The target is a ketosteroid isomerase-related protein from Hymenobacter.

Target sequence: MNITATPTDTARQALRLLAAIHTGGPIEPYLAMLTDDFVFYMPVGPFKGRNEGRERAAECYRQIAASGPHILYEEPFRITANGDTVVLEFEDGGTLFGGTPYHNRIAASFDVRDGKIAAYREYFGEIDVDLMVGMAGIAAQ

Starting minibinder: MRTLEQDERELEDVLEMAEAIARVYHAHKRENGDSDPERLRFYRRNMRAFAEEALELLKRIRRARQ

A model of the two together, with the target as the first chain:
Amino acid sequence: MNITATPTDTARQALRLLAAIHTGGPIEPYLAMLTDDFVFYMPVGPFKGRNEGRERAAECYRQIAASGPHILYEEPFRITANGDTVVLEFEDGGTLFGGTPYHNRIAASFDVRDGKIAAYREYFGEIDVDLMVGMAGIAAQ
Amino acid sequence: MRTLEQDERELEDVLEMAEAIARVYHAHKRENGDSDPERLRFYRRNMRAFAEEALELLKRIRRARQ
């Protein structure tokens, strides 16, 4: 009897692949997990709001990989599942452009379909003052 | 430069974000009650933040349509 990955297993794998991108790993393994009708939503930045398709996702993560901060993802500390929707809460941290310290709590929400990711929504947790400064991209005053 | 159409699209996106996290919140609360108050507070905060953003967008859209 074959063991089929659960929606949570699929979401955990997707998060591992996203984490790898933030430390210089390839983007293609994550893109391979996406459905043809994939959509993703970002809370801030140049990709804020709804984004459609694997090519749009590739554009997003190539920009992160090419010029983004070096951000390390910690293991999720909370997982919430509702059917095929899985939310993984984790902390991330590192440095932003120019060496500014960064730390955040993230909720990564994955809609799973047939062992792939059909939708991704990113939610910020509790706001950190240093995070607000770093996200704005503002030179320190 | 922001247009009415951009504000209308953004409103739809914000509402989708609010609805999606609300579904997870209600499912968790239904299954677990109030046993994890930090998790419930986190979800409520996000629901509120997107609802407030939606309200501001609605105000902008209504002004632009006068």

All structures and binding outcomes here are computed predictions, not measurements.

## Step 1: Both helices

Problem: The starting design is the first template, the best design so far on which mutations are made. How does it respond to E16K+I21F+F42Y?

Solution: The variant comes out far behind in the prediction. In the template, binder E16 forms a salt bridge with target R121, I21 touches target Y123, and F42 lies against target E89, A107, F124 and G125. The variant cannot be placed reliably, and no single mutation can be blamed.

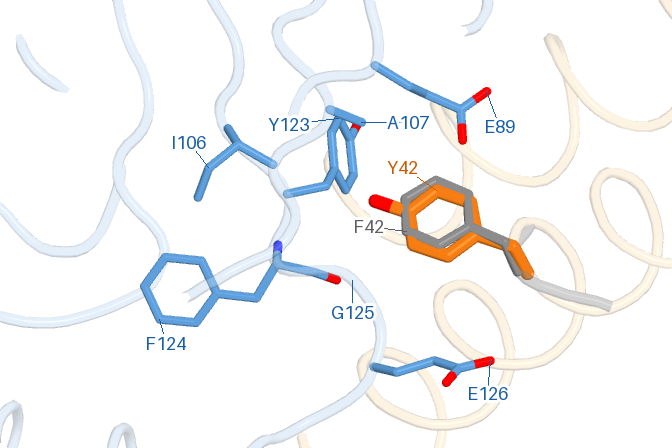
F42Y is overlaid on the template's pose near target E89, A107, F124 and G125, with the old side chain gray, the new one orange and target residues blue. The close-ups each come from a single predicted structure, whose polar contacts are dashed; only those that persist from model to model count as bonds in the text.

## Step 2: Position 17

Problem: What does M17I do in the binder's first helix?

Solution: A much weaker binder is expected, with no dependable pose. M17 rests against target Y41, R121 and Y123, with a backbone hydrogen bond to Y123. Shorter, branched isoleucine may be unable to span these strand residues as flexible methionine does.

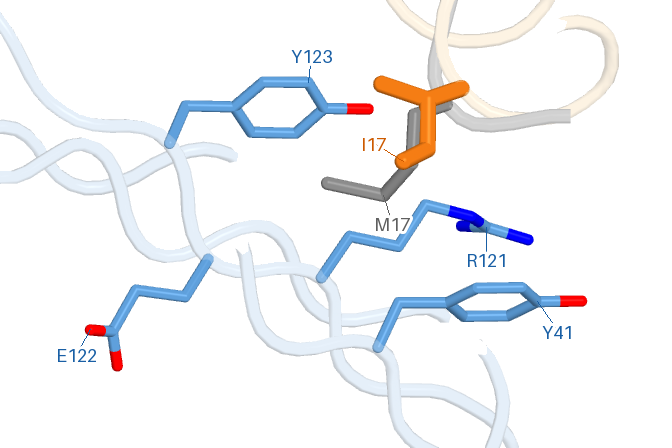
M17I is overlaid on the template's pose beside target Y41, R121 and Y123.

## Step 3: Position 21

Problem: Does I21V, one turn further along, make a difference?

Solution: It falls far behind in the prediction, and its placement is uncertain. I21 contacts target Y123, so removing one carbon may leave that ring poorly covered.

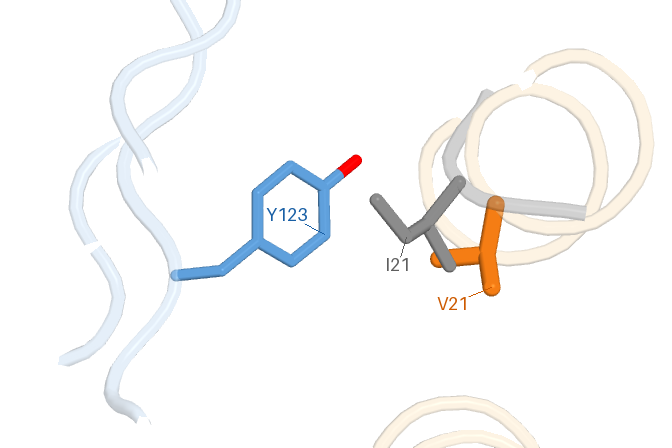
I21V is overlaid on the template's pose next to target Y123.

## Step 4: Positions 20, 38 and 53

Problem: How does A20E+E38D+E53W, spanning both binder helices, fare?

Solution: This is expected to be a far weaker binder. Originally, A20 sits against target R121, while E38 and E53 form salt bridges with target R105 and K48, respectively. Crowding or lost charge pairing could be responsible, but no trustworthy pose emerges and the effects cannot be separated.

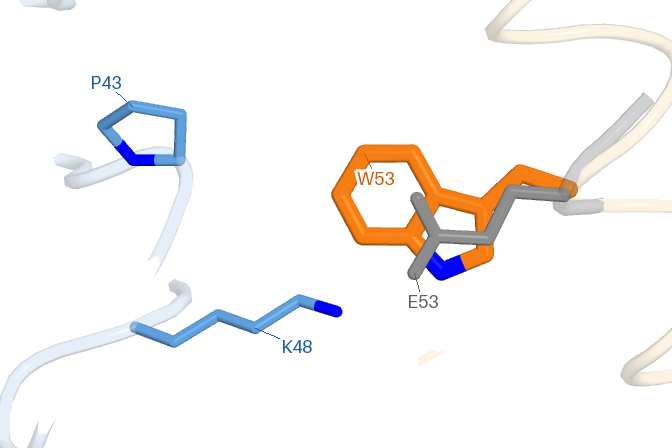
E53W is overlaid on the template's pose near target P43 and K48.

## Step 5: Position 10

Problem: What follows from E10M, early in the first helix?

Solution: The prediction puts it far behind, without a settled binding pose. E10 pairs with K48 in a target loop. Neutral methionine cannot make that salt bridge, which may help orient this template.

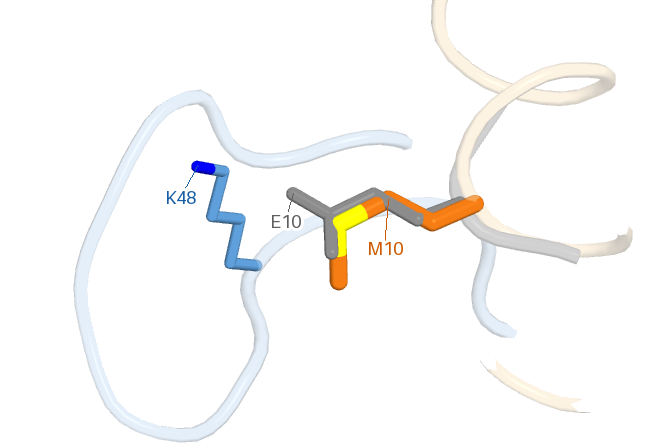
E10M is overlaid on the template's pose beside target K48.

## Step 6: Position 50

Problem: F50Y adds a hydroxyl in the binder's second helix. What happens?

Solution: It comes out ahead in the prediction and becomes the template. Both rings lie against target Y123, so the contacts do not explain the gain.

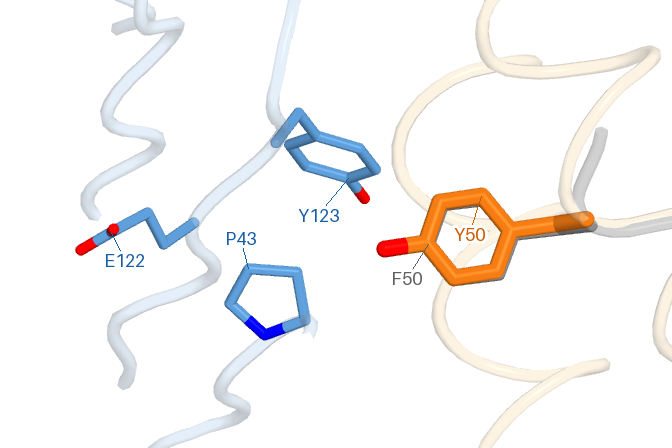
F50Y is shown with target P43, E122 and Y123.

## Step 7: Position 39

Problem: What is the effect of R39S in the second helix?

Solution: A much stronger binder is expected, and the mutation is kept. R39 hydrogen-bonds to target T80 and the I79 backbone, but presses its positive charge close to target R78. S39 instead hydrogen-bonds to target E89 and R105.

Target R78 now touches binder H28 and forms a salt bridge with binder D36, although a few packing contacts disappear elsewhere. The small, neutral serine probably relieves repulsion and makes room for these partners.

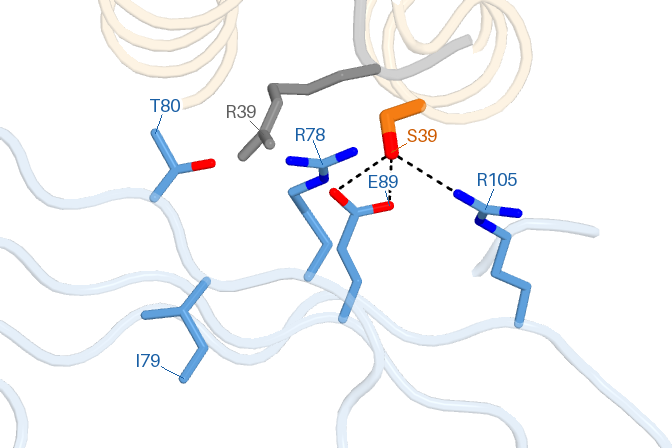
R39S is shown among target R78, I79, T80, E89 and R105.

## Step 8: Position 28

Problem: How does the first helix take H28Y?

Solution: The variant lands far behind in the prediction, so H28 stays. Either ring contacts target R78, leaving the drop unexplained, though tyrosine may be too bulky here.

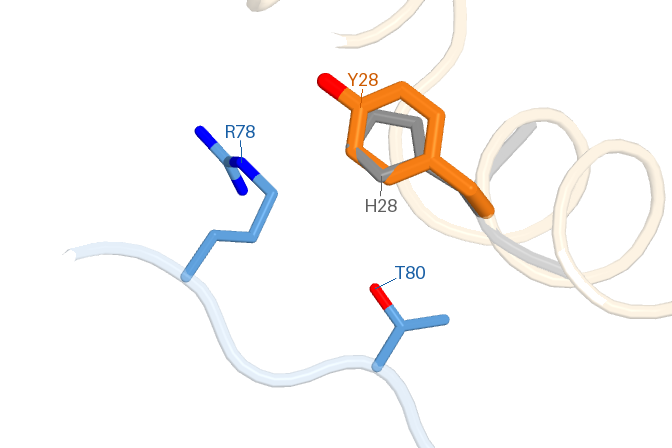
H28Y appears beside target R78 and T80.

## Step 9: Position 16

Problem: E16W puts a large ring on the first helix. With what result?

Solution: Predicted binding is about the same, and the template stands. E16 touches target Y41 and pairs with R121, whereas W16 lies against target V39, A119 and R121. Binder D13 and Y50 pick up contact with target Y41, while binder E53 loses its salt bridge. New packing plausibly offsets lost charge pairing.

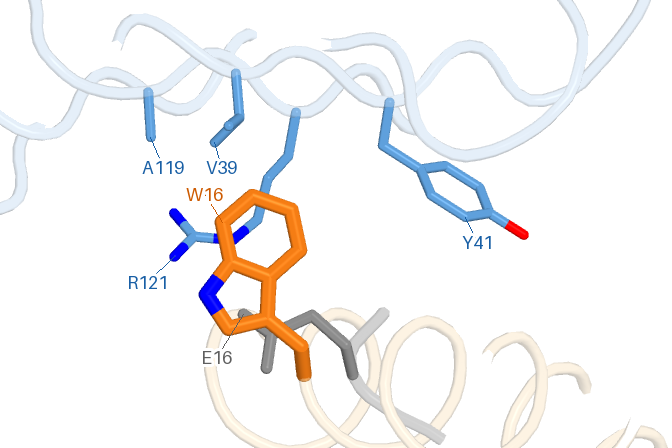
E16W is shown with target V39, Y41, A119 and R121.

## Step 10: Position 45

Problem: What does R45M change in the second helix?

Solution: It comes out roughly level in the prediction and is not kept. R45 hydrogen-bonds to the backbone of target G125, while methionine simply rests against that loop residue. The bond seems replaceable.

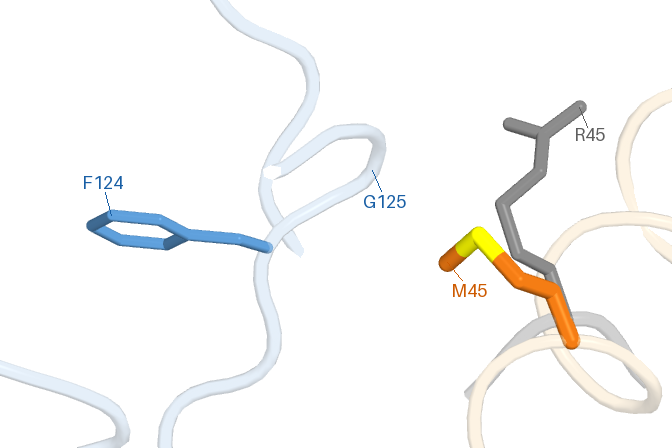
R45M appears near target F124 and G125.

## Step 11: Position 53

Problem: Does removing a second-helix charge through E53Q matter?

Solution: Expected binding hardly changes, and E53 remains. Its salt bridge with target K48 gives way to a glancing contact, suggesting that this pair contributes little.

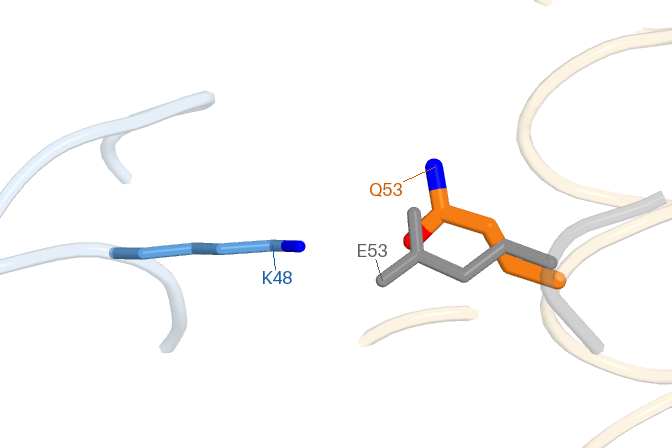
E53Q is shown beside target K48.

## Step 12: Position 27

Problem: How does A27V, in the first helix, compare with the template?

Solution: It is expected to be a weaker binder and is dropped. Alanine touches target N82, whereas valine meets target T80. Binder S39 loses its hydrogen bond to target E89, and binder D36 and F42 lose some packing. Branching close to the backbone may nudge the helices out of place.

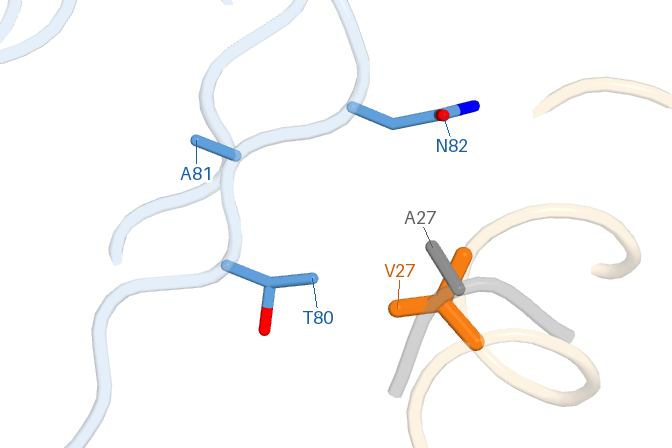
A27V appears with target T80, A81 and N82.

## Step 13: Position 13

Problem: What comes of D13M in the first helix?

Solution: The design comes out behind in the prediction, so D13 stays. Aspartate lies against target R50, while methionine shifts to target Y41 and G49. An acidic side chain probably suits the positive arginine better.

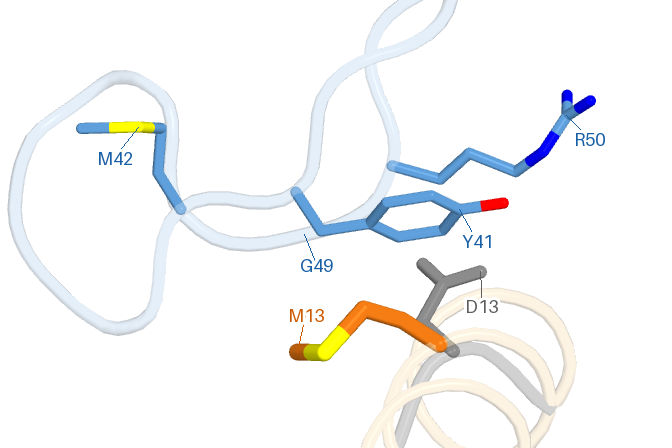
D13M is shown near target Y41, G49 and R50.

## Step 14: Position 36

Problem: What does D36S do in the loop between the binder's helices?

Solution: The prediction is essentially a tie, leaving the template unchanged. D36 touches target R78 and forms a salt bridge with it. Serine offers a hydrogen bond instead, apparently an adequate substitute.

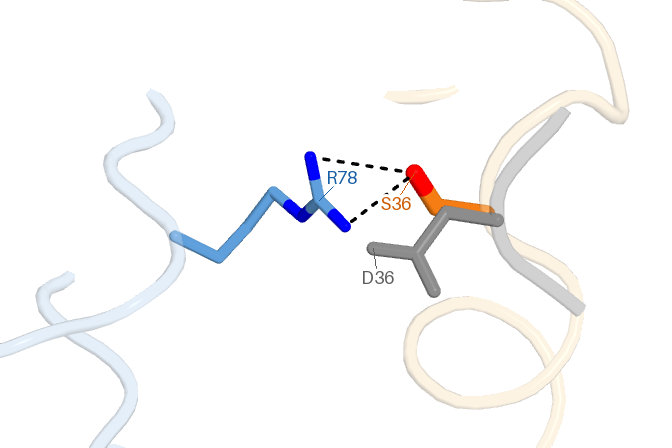
D36S appears next to target R78.

## Step 15: Position 27 again

Problem: How does A27M fare in the first helix?

Solution: It runs about even in the prediction and is not adopted. Methionine keeps alanine's contact with target N82 and adds target T80, A81 and T85, to no evident benefit. This suggests that valine's difficulty is shape more than size.

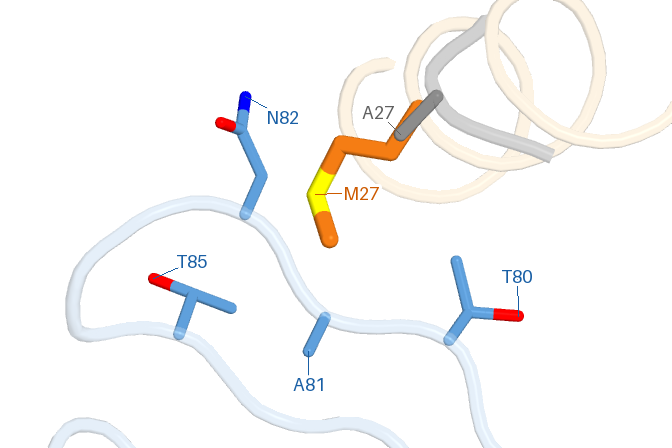
A27M is shown among target T80, A81, N82 and T85.

## Step 16: Positions 32, 36 and 45

Problem: N32Y+D36H+R45Q alters the first helix, loop and second helix. What is the outcome?

Solution: The combination comes out ahead in the prediction and becomes the template. Where N32 only grazes target R78, Y32 lies against it and hydrogen-bonds to the target's I79 backbone. H36 keeps contact with target R78, replacing the salt bridge with a hydrogen bond, and binder E38 now pairs with that arginine. Q45 gives up the bond to target G125.

Fuller engagement of target R78 may explain the gain, but no mutation earns the credit alone.

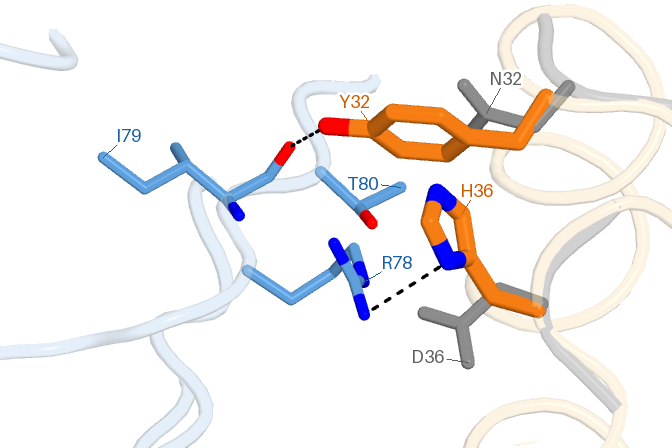
N32Y+D36H is shown with target R78, I79 and T80.

## Step 17: Position 30

Problem: What happens with R30H, late in the first helix?

Solution: Similar binding is expected, and R30 is retained. Its hydrogen bond to target N82 appears dispensable, since histidine makes no lasting contact with the target.

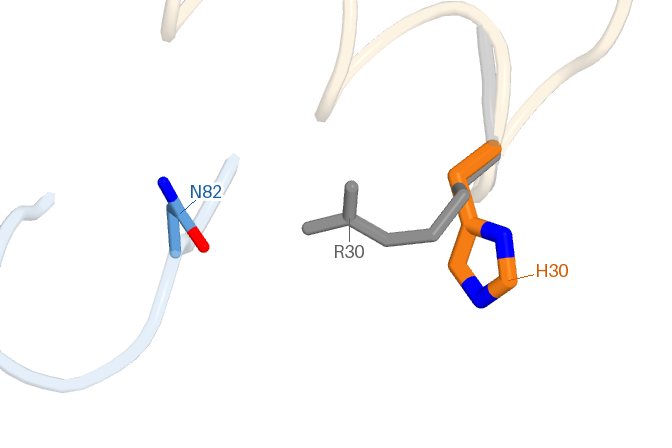
R30H appears near target N82.

## Step 18: Positions 32, 42 and 46

Problem: How does the template respond to Y32P+F42I+N46D, across both helices?

Solution: The variant trails far behind in the prediction and has no reliable pose. In the template, Y32 engages target R78 and I79, F42 covers target R105 to A107 and Y123 to G125, and N46 touches target Y123 and hydrogen-bonds to the F124 backbone. Proline can disrupt a helix, isoleucine lacks a broad ring, and aspartate lacks asparagine's hydrogen-bond donor. Any of these could contribute.

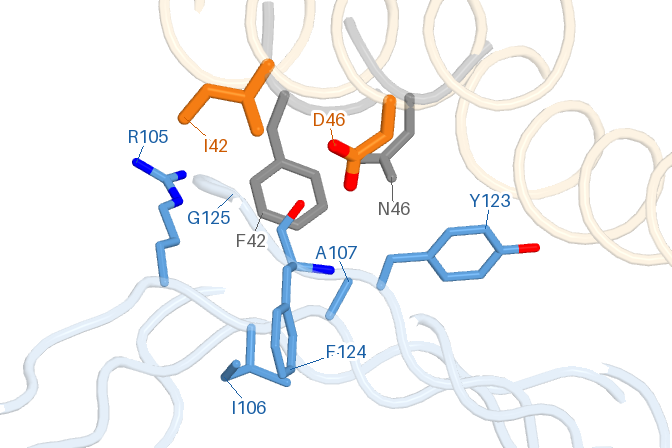
F42I+N46D is overlaid on the template's pose near target R105 to A107 and Y123 to G125.

## What the target favors

The best design carries N32Y+D36H+R39S+R45Q+F50Y. It has a confidently modelled interface and is expected to be a far stronger binder than the start.

Final sequence: MRTLEQDERELEDVLEMAEAIARVYHAHKREYGDSHPESLRFYRQNMRAYAEEALELLKRIRRARQ

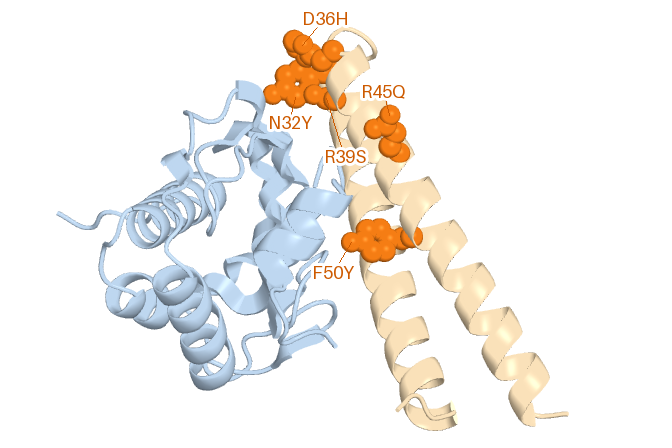
The final complex shows the target in pale blue and the binder in pale orange, with side chains that differ from the start as orange spheres.

The predictions favor hydrophobic and aromatic side chains around target Y123, supplied by binder M17, I21, F42 and Y50. Single mutations support methionine over isoleucine at 17, isoleucine over valine at 21 and tyrosine over phenylalanine at 50. The case for F42 rests on its broad contacts, since it changes only alongside other residues.

Around target R78, they favor neutral or acidic partners, here binder H28, Y32, H36 and E38, with a small polar residue at binder position 39 to meet target E89 and R105. Acidic residues are also preferred at binder positions 10 and 13, although E10 is not among the final contacts. Binder positions 16, 30, 36, 45 and 53 each tolerate the single substitution tried.

The predictions argue against arginine at binder position 39, tyrosine at 28, valine at 21 or 27, isoleucine at 17, and methionine in place of the acids at 10 and 13.